Biochemist: What surface does the binder cover on this target, an Abi-like protein from Corynebacterium?

Structural biologist: A patch of helices and loops with a hydrophobic spot and several arginines, met by the binder's second and third helices. The structures are computed, as is every verdict on binding; nothing is measured.

Biochemist: The target sequence is: MGAEKFGSFVAECGGDEAKARRLALLSVRLAGEYLPALAVLELALRNSIAVQLATVFGENWPGQLAEGQTVRAGRRRLNSTEQHCRRFEEARDHLTRKGCSTASPDIIGATSMGVWVGLTGGGAPHEGKYYETQLWAPLISHAFPGMNAVYGVRSGKGRYSQRELLHHDLNRVLDLRNRVAHHERITHLDHETETERIARAVTAMVGVLPGSLDDLIPNPEEHETRRRAEVVRGA

The starting 85-residue minibinder is: SEELFEKAERLLAELQNALDANDDERFEDVLEDTLDALDEIYIYLKKRREEDDDDDDDEELDKEQDEFYEMLERVKNLWGAMRAR

Computed backbone of the complex, before any changes:
């Protein structure tokens, strides 16, 4: 663990380095408890969105984006932002540099989770790209058959759409996943809230991911590592 | 405005008619027109929210947002129904 990352544990422990070392180890164990849920969620998100887009645009839409081609089916265009197009270009370039296949499934596999979270976003109004109407409602919303159960059907009194609520949760999960992947401190997070966000996102996709995913979702009352981290910090 | 919402409502009715007639080509043509009309409403609503300085209690804007998202739900359901057959 680098000196800068350890410094964050020292600060959390009020300068007590012995506590900080114990907390750092517990942070590693806690990260491990999140990994199964995060891995399944990332796979599900990527595959479910990709299938919805392929249903309309064919299986080669990722390769077309990576080459800067217009992706279309009749009058329907895939109105992805320049940033999203660039992410697919980067994935293909990475595969080329490694001497790997650049077929569309390989490009999808080489993209980061952030690309797929971004596809649930609002787009780029300055480019004329409004994902709510152009991408979400007719296409990507069908990757989330459990949306109404999790976020409710919009009644008109909420400030945010279902898409915005999901996108917010997915962004927070992405932040957590990045902290876990980069071995950053997570002991300061509200793990009940983090777990609830993961559970909502998984439940929103439940019709896409049949089977027993409940065993993979962290349970905040049963996570001994979280309890021990809280005790170490408080002692 | 009222004109934007009336246009989108007519197009949604045409979309339903194309679905009922099993006319996939017409459905896809009308779908694109419907999405364009909804895009105009979405842009209008975004501008209204950005221009609202201190007055965040705009009941008319809230009602228009509700209507817009109800129309989006209808598009989602109609598209889902077309794909399911």
């Amino acid at each position: 663990m680098g000196a800068e990352k350890f410094g964050s544990f020292v600060a959390e422990c009020g300068g007590d380095e012995a506590k900080a070392r114990r907390l750092a180890l517990l942070s590693v164990r806690l990260a491990g408890e999140y990994l199964p849920a995060l891995a399944v969620l990332e796979l599900a998100l990527r595959n479910s969105i990709a299938v919805q887009l392929a249903t309309v645009f064919g299986e080669n839409w990722p390769g077309q984006l990576a080459e800067g081609q217009t992706v279309r089916a009749g009058r329907r265009r895939l109105n992805s932002t320049e940033q999203h197009c660039r992410r697919f270009e980067e994935a293909r370039d990475h595969l080329t540099r490694k001497g790997c296949s650049t077929a569309s499934p390989d490009i999808i596999g080489a993209t980061s989770m952030g690309v797929w979270v971004g596809l649930t976003g609002g787009g780029a109004p300055h480019e004329g790209k409004y994902y709510e109407t152009q991408l979400w409602a007719p296409l990507i919303s069908h990757a989330f058959p459990g949306m109404n159960a999790v976020y409710g059907v919009r009644s008109g009194k909420g400030r945010y759409s279902q898409r915005e609520l999901l996108h917010h949760d997915l962004n927070r999960v992405l932040d957590l996943r990045n902290r876990v992947a980069h071995h950053e401190r997570i002991t300061h997070l509200d793990h009940e809230t983090e777990t609830e966000r993961i559970a909502r996102a998984v439940t929103a996709m439940v019709g896409v991911l049949p089977g027993s995913l409940d065993d993979l979702i962290p349970n905040p009352e049963e996570h001994e590592t979280r309890r021990r981290a809280e005790v170490v910090r408080g002692a | 405005s009222e004109e934007l919402f009336e246009k989108a409502e007519r197009l949604l009715a045409e979309l339903q008619n194309a679905l009922d007639a099993n006319d996939d080509e017409r459905f896809e043509d009308v779908l694109e027109d419907t999405l364009d009309a909804l895009d105009e409403i979405y842009i209008y609503l975004k501008k209204r929210r950005e221009e609202d300085d201190d007055d965040d209690d705009d009941e008319e804007l809230d009602k228009e947002q509700d209507e817009f998202y109800e129309m989006l739900e209808r598009v989602k359901n109609l598209w889902g129904a077309m794909r399911a057959r």

What does Leu38→Gln/Tyr69→Asp do to the binder?

Structural biologist: Leu38 grazes target Thr133, while Tyr69 lies against target Glu132, Arg154 and Ser161. The mutant ranks worse. Gln38 settles against Thr133, but Asp69 only brushes target Gly156. Probably the short acid cannot replace the ring's broad surface.

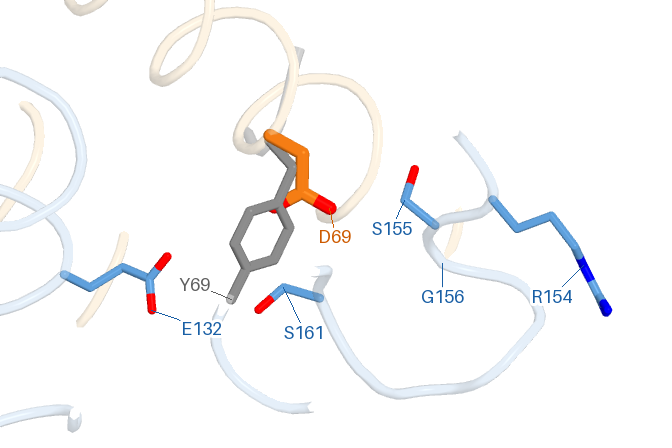
Tyr69→Asp near target Glu132, Arg154 and Ser161, with the old side chain gray, the new one orange and target residues blue. Only one of the repeated predictions is pictured each time, with dashes for its possible hydrogen bonds; the discussion ignores those that don't recur across predictions.

Biochemist: And Asp39→Lys/Glu73→Ala?

Structural biologist: Asp39 hydrogen-bonds to target Thr133 and Gln134; Glu73 skims target Asn148 and Gln162. Predicted binding is weaker. Lys39 rests on target Tyr130 without those bonds, and Ala73 has no lasting contact. The short carboxylate may suit that polar site better.

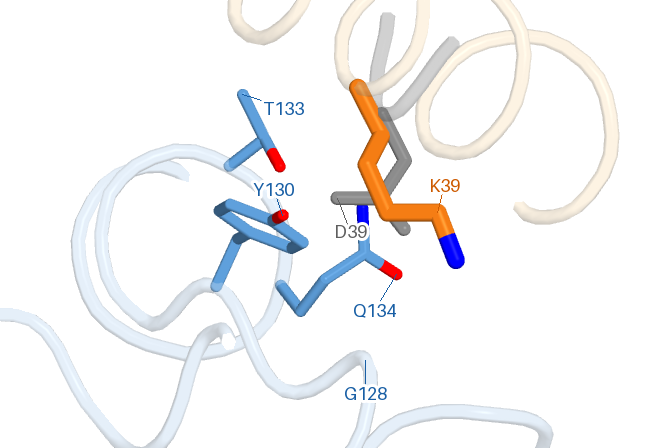
Asp39→Lys beside target Tyr130, Thr133 and Gln134.

Biochemist: What about Phe68→Tyr/Leu72→Met?

Structural biologist: Both original residues contact target Thr133, and Leu72 also meets target Glu132 and Ala137. This ranks far worse, and the complex cannot be modelled reliably. The spot may have little room for an added hydroxyl or a longer chain, but either change could be responsible.

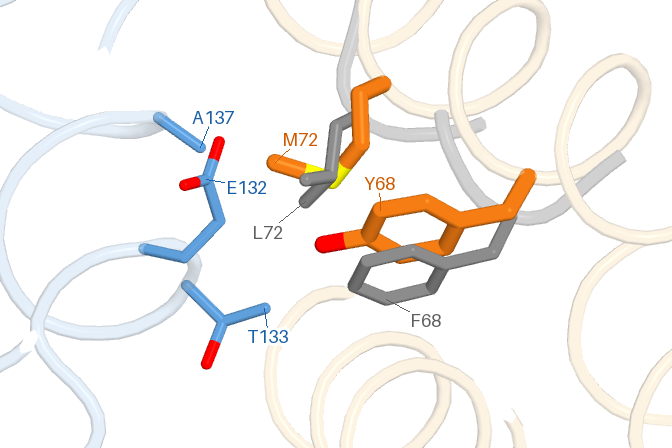
Phe68→Tyr/Leu72→Met with target Glu132, Thr133 and Ala137.

Biochemist: How does Glu32→Tyr/Gln65→Glu fare?

Structural biologist: Glu32 lies along target Arg75 and forms a salt bridge with target Arg76; Gln65 just reaches target Arg154. The predicted effect is negative. Tyr32 touches both Arg75 and Arg76, hydrogen-bonding to the latter's backbone, and Glu65 pairs with Arg154. That new bridge may not repay the old one and two backbone hydrogen bonds lost elsewhere.

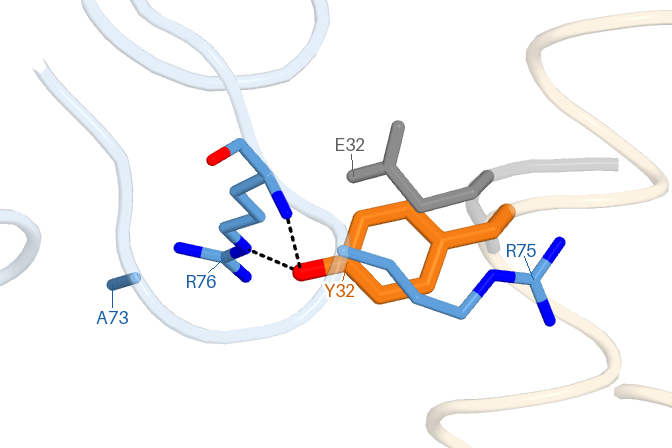
Glu32→Tyr beside target Arg75 and Arg76.

Biochemist: Take Leu35→Met/Asp36→Asn.

Structural biologist: Leu35 sits on target Pro138, and Asp36 brushes target Arg75. The ranking is essentially unchanged. Met35 keeps the proline contact, plausibly as a similar flexible hydrophobe, while Asn36 gives up a marginal one.

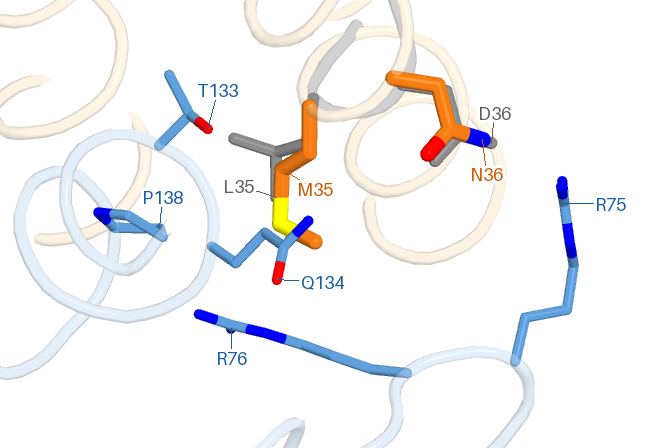
Leu35→Met/Asp36→Asn near target Arg75, Thr133 and Pro138.

Biochemist: And Leu35→Met/Tyr42→His?

Structural biologist: Besides Leu35 on target Pro138, this involves Tyr42, which leans on target Tyr130 and Glu132. Predicted binding holds about level. His42 keeps only Glu132, while Met35 adds target Thr133, perhaps compensating.

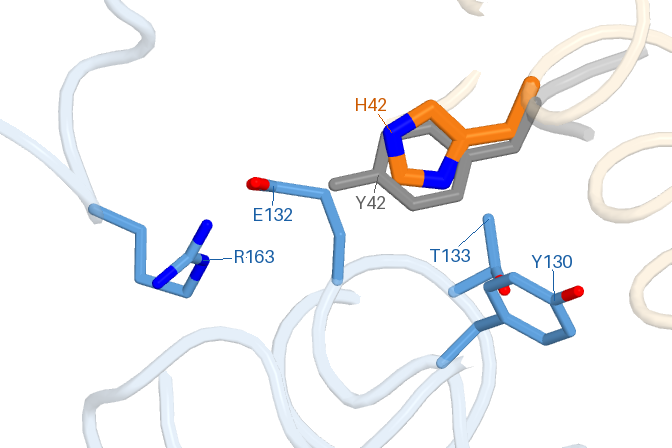
Tyr42→His near target Tyr130 and Glu132.

Biochemist: What of Leu35→Glu/Lys76→Arg?

Structural biologist: Leu35 covers target Pro138; binder Lys76 touches target Ser141 and has a backbone hydrogen bond with target His142. The pair is expected to hurt. The new arginine bonds to Ser141 and reaches target Ala137. Glu35 leaves the proline to pair with target Arg76, while binder Glu32 loses packing there. Trading hydrophobic cover for charge may be the cost.

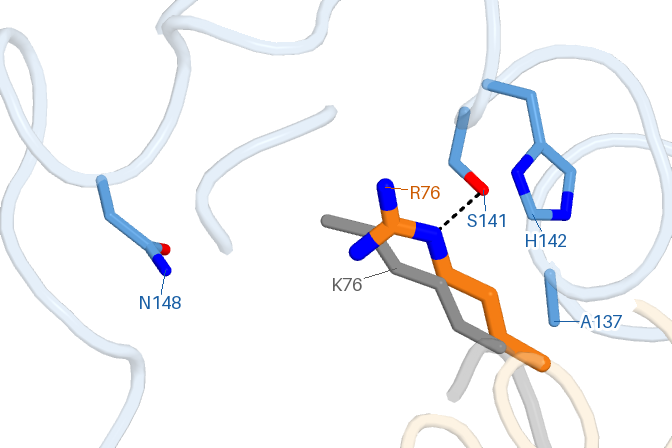
Binder Lys76→Arg beside target Ala137, Ser141 and His142.

Biochemist: How about Leu31→Phe/Trp79→Phe?

Structural biologist: Leu31 hardly reaches target Arg76. Trp79 lies on target Val56, Pro138 and Leu139 and hydrogen-bonds to the proline's backbone. The mutant is predicted to bind better and becomes the parent. Phe31 presses against Arg76 and Pro138, while Phe79 keeps all three hydrophobic partners without the bond. Binder Leu35 leaves the proline, but two flanking rings probably cover it better.

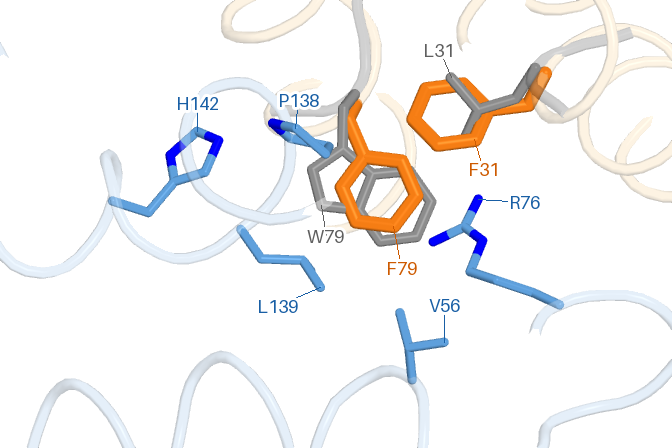
Leu31→Phe/Trp79→Phe around target Val56, Arg76, Pro138 and Leu139.

Biochemist: What does Glu28→Trp/Ile43→Thr do?

Structural biologist: Glu28 grazes target Arg76, and Ile43 rests against target Tyr130. It ranks about level with the parent. Trp28 finds no stable partner and Thr43 scarcely reaches the tyrosine, suggesting that neither original contact contributes much.

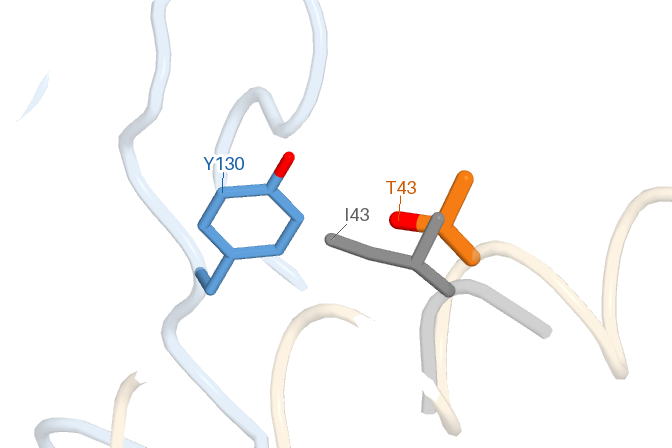
Ile43→Thr beside target Tyr130.

Biochemist: And Glu28→Asp/Leu38→His?

Structural biologist: The originals lightly touch target Arg76 and Thr133, respectively. The predicted effect is neutral. Asp28 loses touch, and His38 lies against Thr133, a gain perhaps offset as binder Leu72 and Val75 each shed a contact.

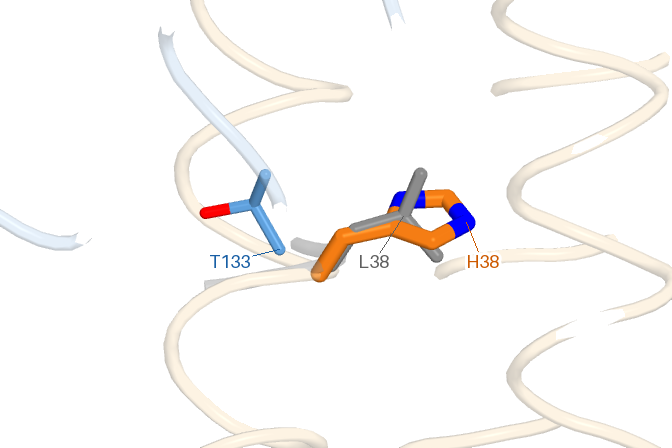
Leu38→His beside target Thr133.

Biochemist: What happens with Glu28→Pro/Gln65→Leu?

Structural biologist: Glu28 skims target Arg76, and Gln65 now brushes target Gly158 and Arg159. Predicted binding is stronger, making this the parent. Neither new residue holds a target contact, but binder Arg49 and Asp52 gain salt bridges to target Glu164 and Arg159, respectively. The changes may subtly reshape the binder, though the contacts do not show how.

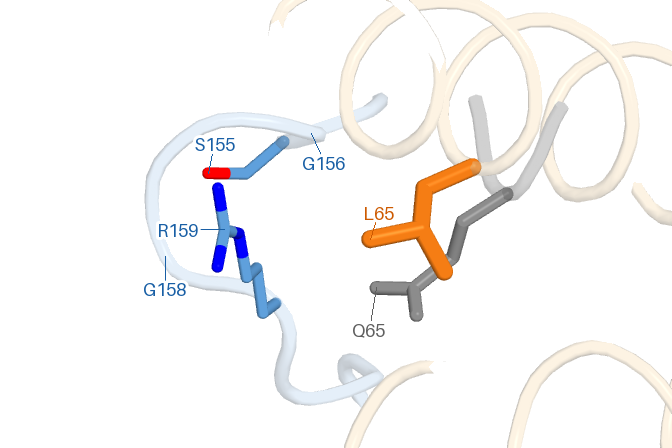
Gln65→Leu near target Gly158 and Arg159.

Biochemist: Consider Ser1→Gly/Lys76→His.

Structural biologist: Ser1 has no regular target partner. Binder Lys76 lies on target Ser141 and His142, with a backbone hydrogen bond to the latter. The mutant ranks worse. Gly1 stays free; His76 touches both residues but bonds to Ser141 instead, and binder Asp52 loses its bridge. Arginine made the same bonding switch, so lysine may fit best.

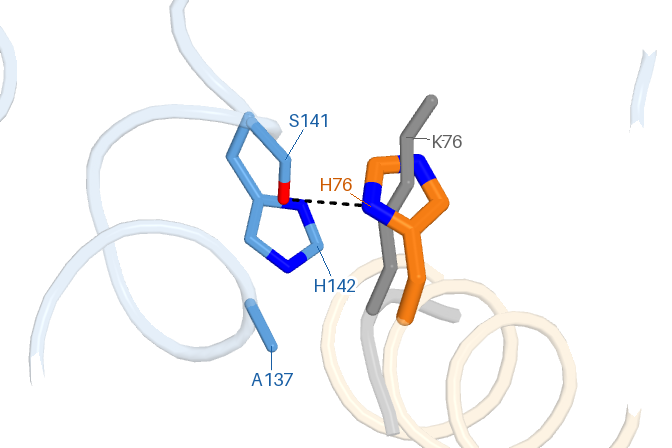
Lys76→His beside target Ser141 and His142.

Biochemist: And Asp39→Glu/Glu73→Arg?

Structural biologist: Asp39 now touches target Tyr130 and hydrogen-bonds to target Thr133; Glu73 grazes target Asn148. Together the changes are expected to hurt. Glu39 adds a bond to target Gln134, yet binder Leu35 and Leu38 lose packing, and Arg73 has no firm contact. A longer side chain at 39 may disturb its neighbors, though both mutants here also remove Glu73.

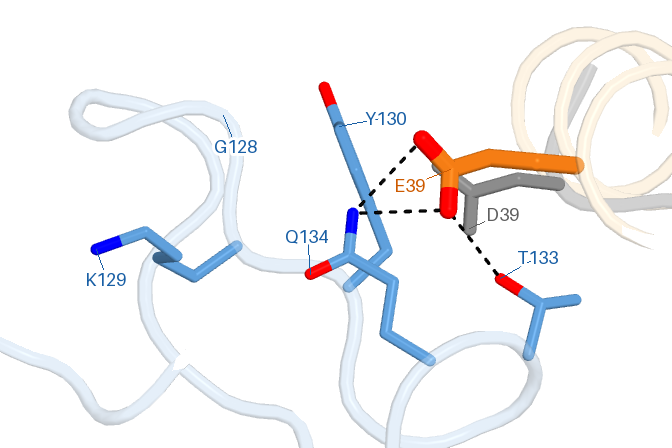
Asp39→Glu among target Tyr130, Thr133 and Gln134.

Biochemist: How does Leu35→Tyr/Asp62→Glu compare?

Structural biologist: Leu35 now meets target Gln134, including a backbone hydrogen bond, and Asp62 sits against target Gly156. It is predicted to bind worse. Tyr35 moves onto target Ala137 and Pro138, while binder Phe31 loses the proline, so the rings may compete. Glu62 merely brushes target Gly158 and Arg159.

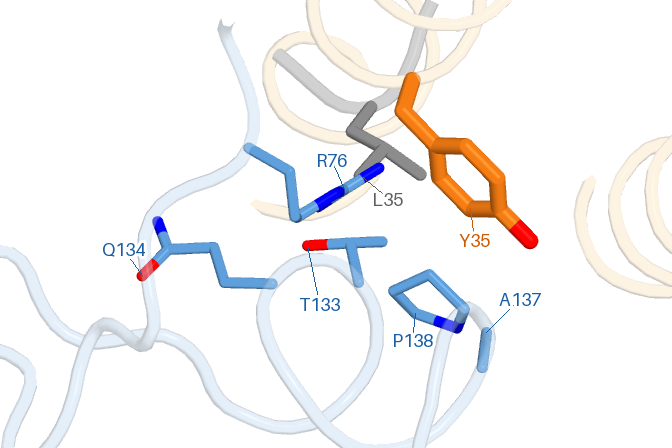
Leu35→Tyr near target Gln134, Ala137 and Pro138.

Biochemist: What about Asp33→Leu/Asp66→Asn?

Structural biologist: Asp33 forms a salt bridge with target Arg75, and Asp66 hydrogen-bonds to the backbone of target Gly156. Predicted binding weakens. Leu33 has no partner, and Asn66 only skims target Arg154 and Gly156. Removing two acids probably suits these positively charged loops poorly.

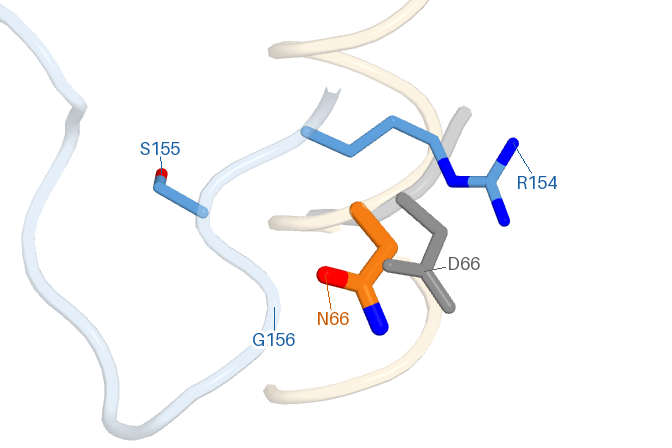
Asp66→Asn beside target Arg154, Ser155 and Gly156.

Biochemist: And Phe31→Leu/Phe79→Trp?

Structural biologist: Phe31 contacts target Arg76 and Pro138; Phe79 contacts target Val56, Pro138 and Leu139. Restoring the starting residues ranks worse. Leu31 loses contact, and Trp79 regains its backbone bond but touches only Pro138. Hydrophobic coverage seems worth more than that bond, though neither phenylalanine is ever changed alone.

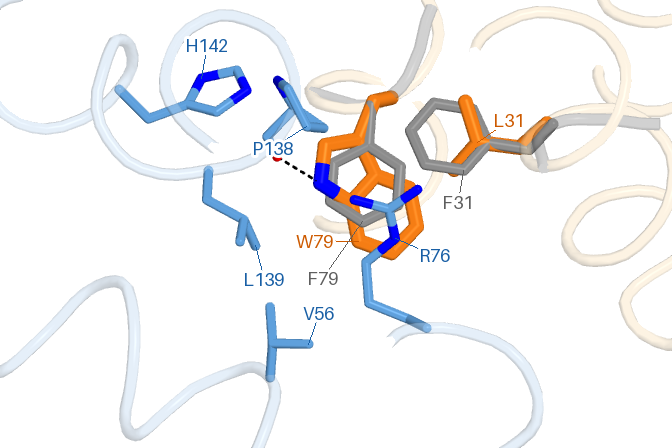
Phe31→Leu/Phe79→Trp around target Val56, Arg76, Pro138 and Leu139.

Biochemist: Which design is best overall?

Structural biologist: The one carrying Glu28→Pro/Leu31→Phe/Gln65→Leu/Trp79→Phe. It ranks far better than the start, with a confidently predicted interface.

Its sequence is: SEELFEKAERLLAELQNALDANDDERFPDVFEDTLDALDEIYIYLKKRREEDDDDDDDEELDKELDEFYEMLERVKNLFGAMRAR

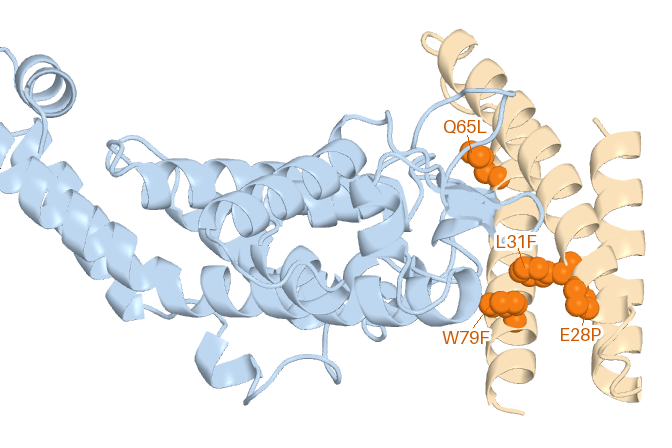
The whole final complex, with the target pale blue, the binder pale orange and side chains that differ from the start as orange spheres.

Biochemist: So what does this target want from a binder?

Structural biologist: The predictions favor paired phenylalanines at binder positions 31 and 79 around target Pro138, with leucine or methionine at 35. They favor keeping Phe68 and Leu72 against target Thr133, Asp39 hydrogen-bonded to it, Tyr69 on target Ser161, and lysine at 76 beside target His142. Binder acids at 32, 33 and 66 suit the target's arginine-rich patches. Pro28 with Leu65 appears to help indirectly, while binder positions 36, 42 and 43 look tolerant.

The predictions argue against changing 68 and 72 to tyrosine and methionine together, lengthening 39, putting charge or a bulky ring at 35, or stripping those acids. Since the changes come in pairs, these single-position preferences remain inferences.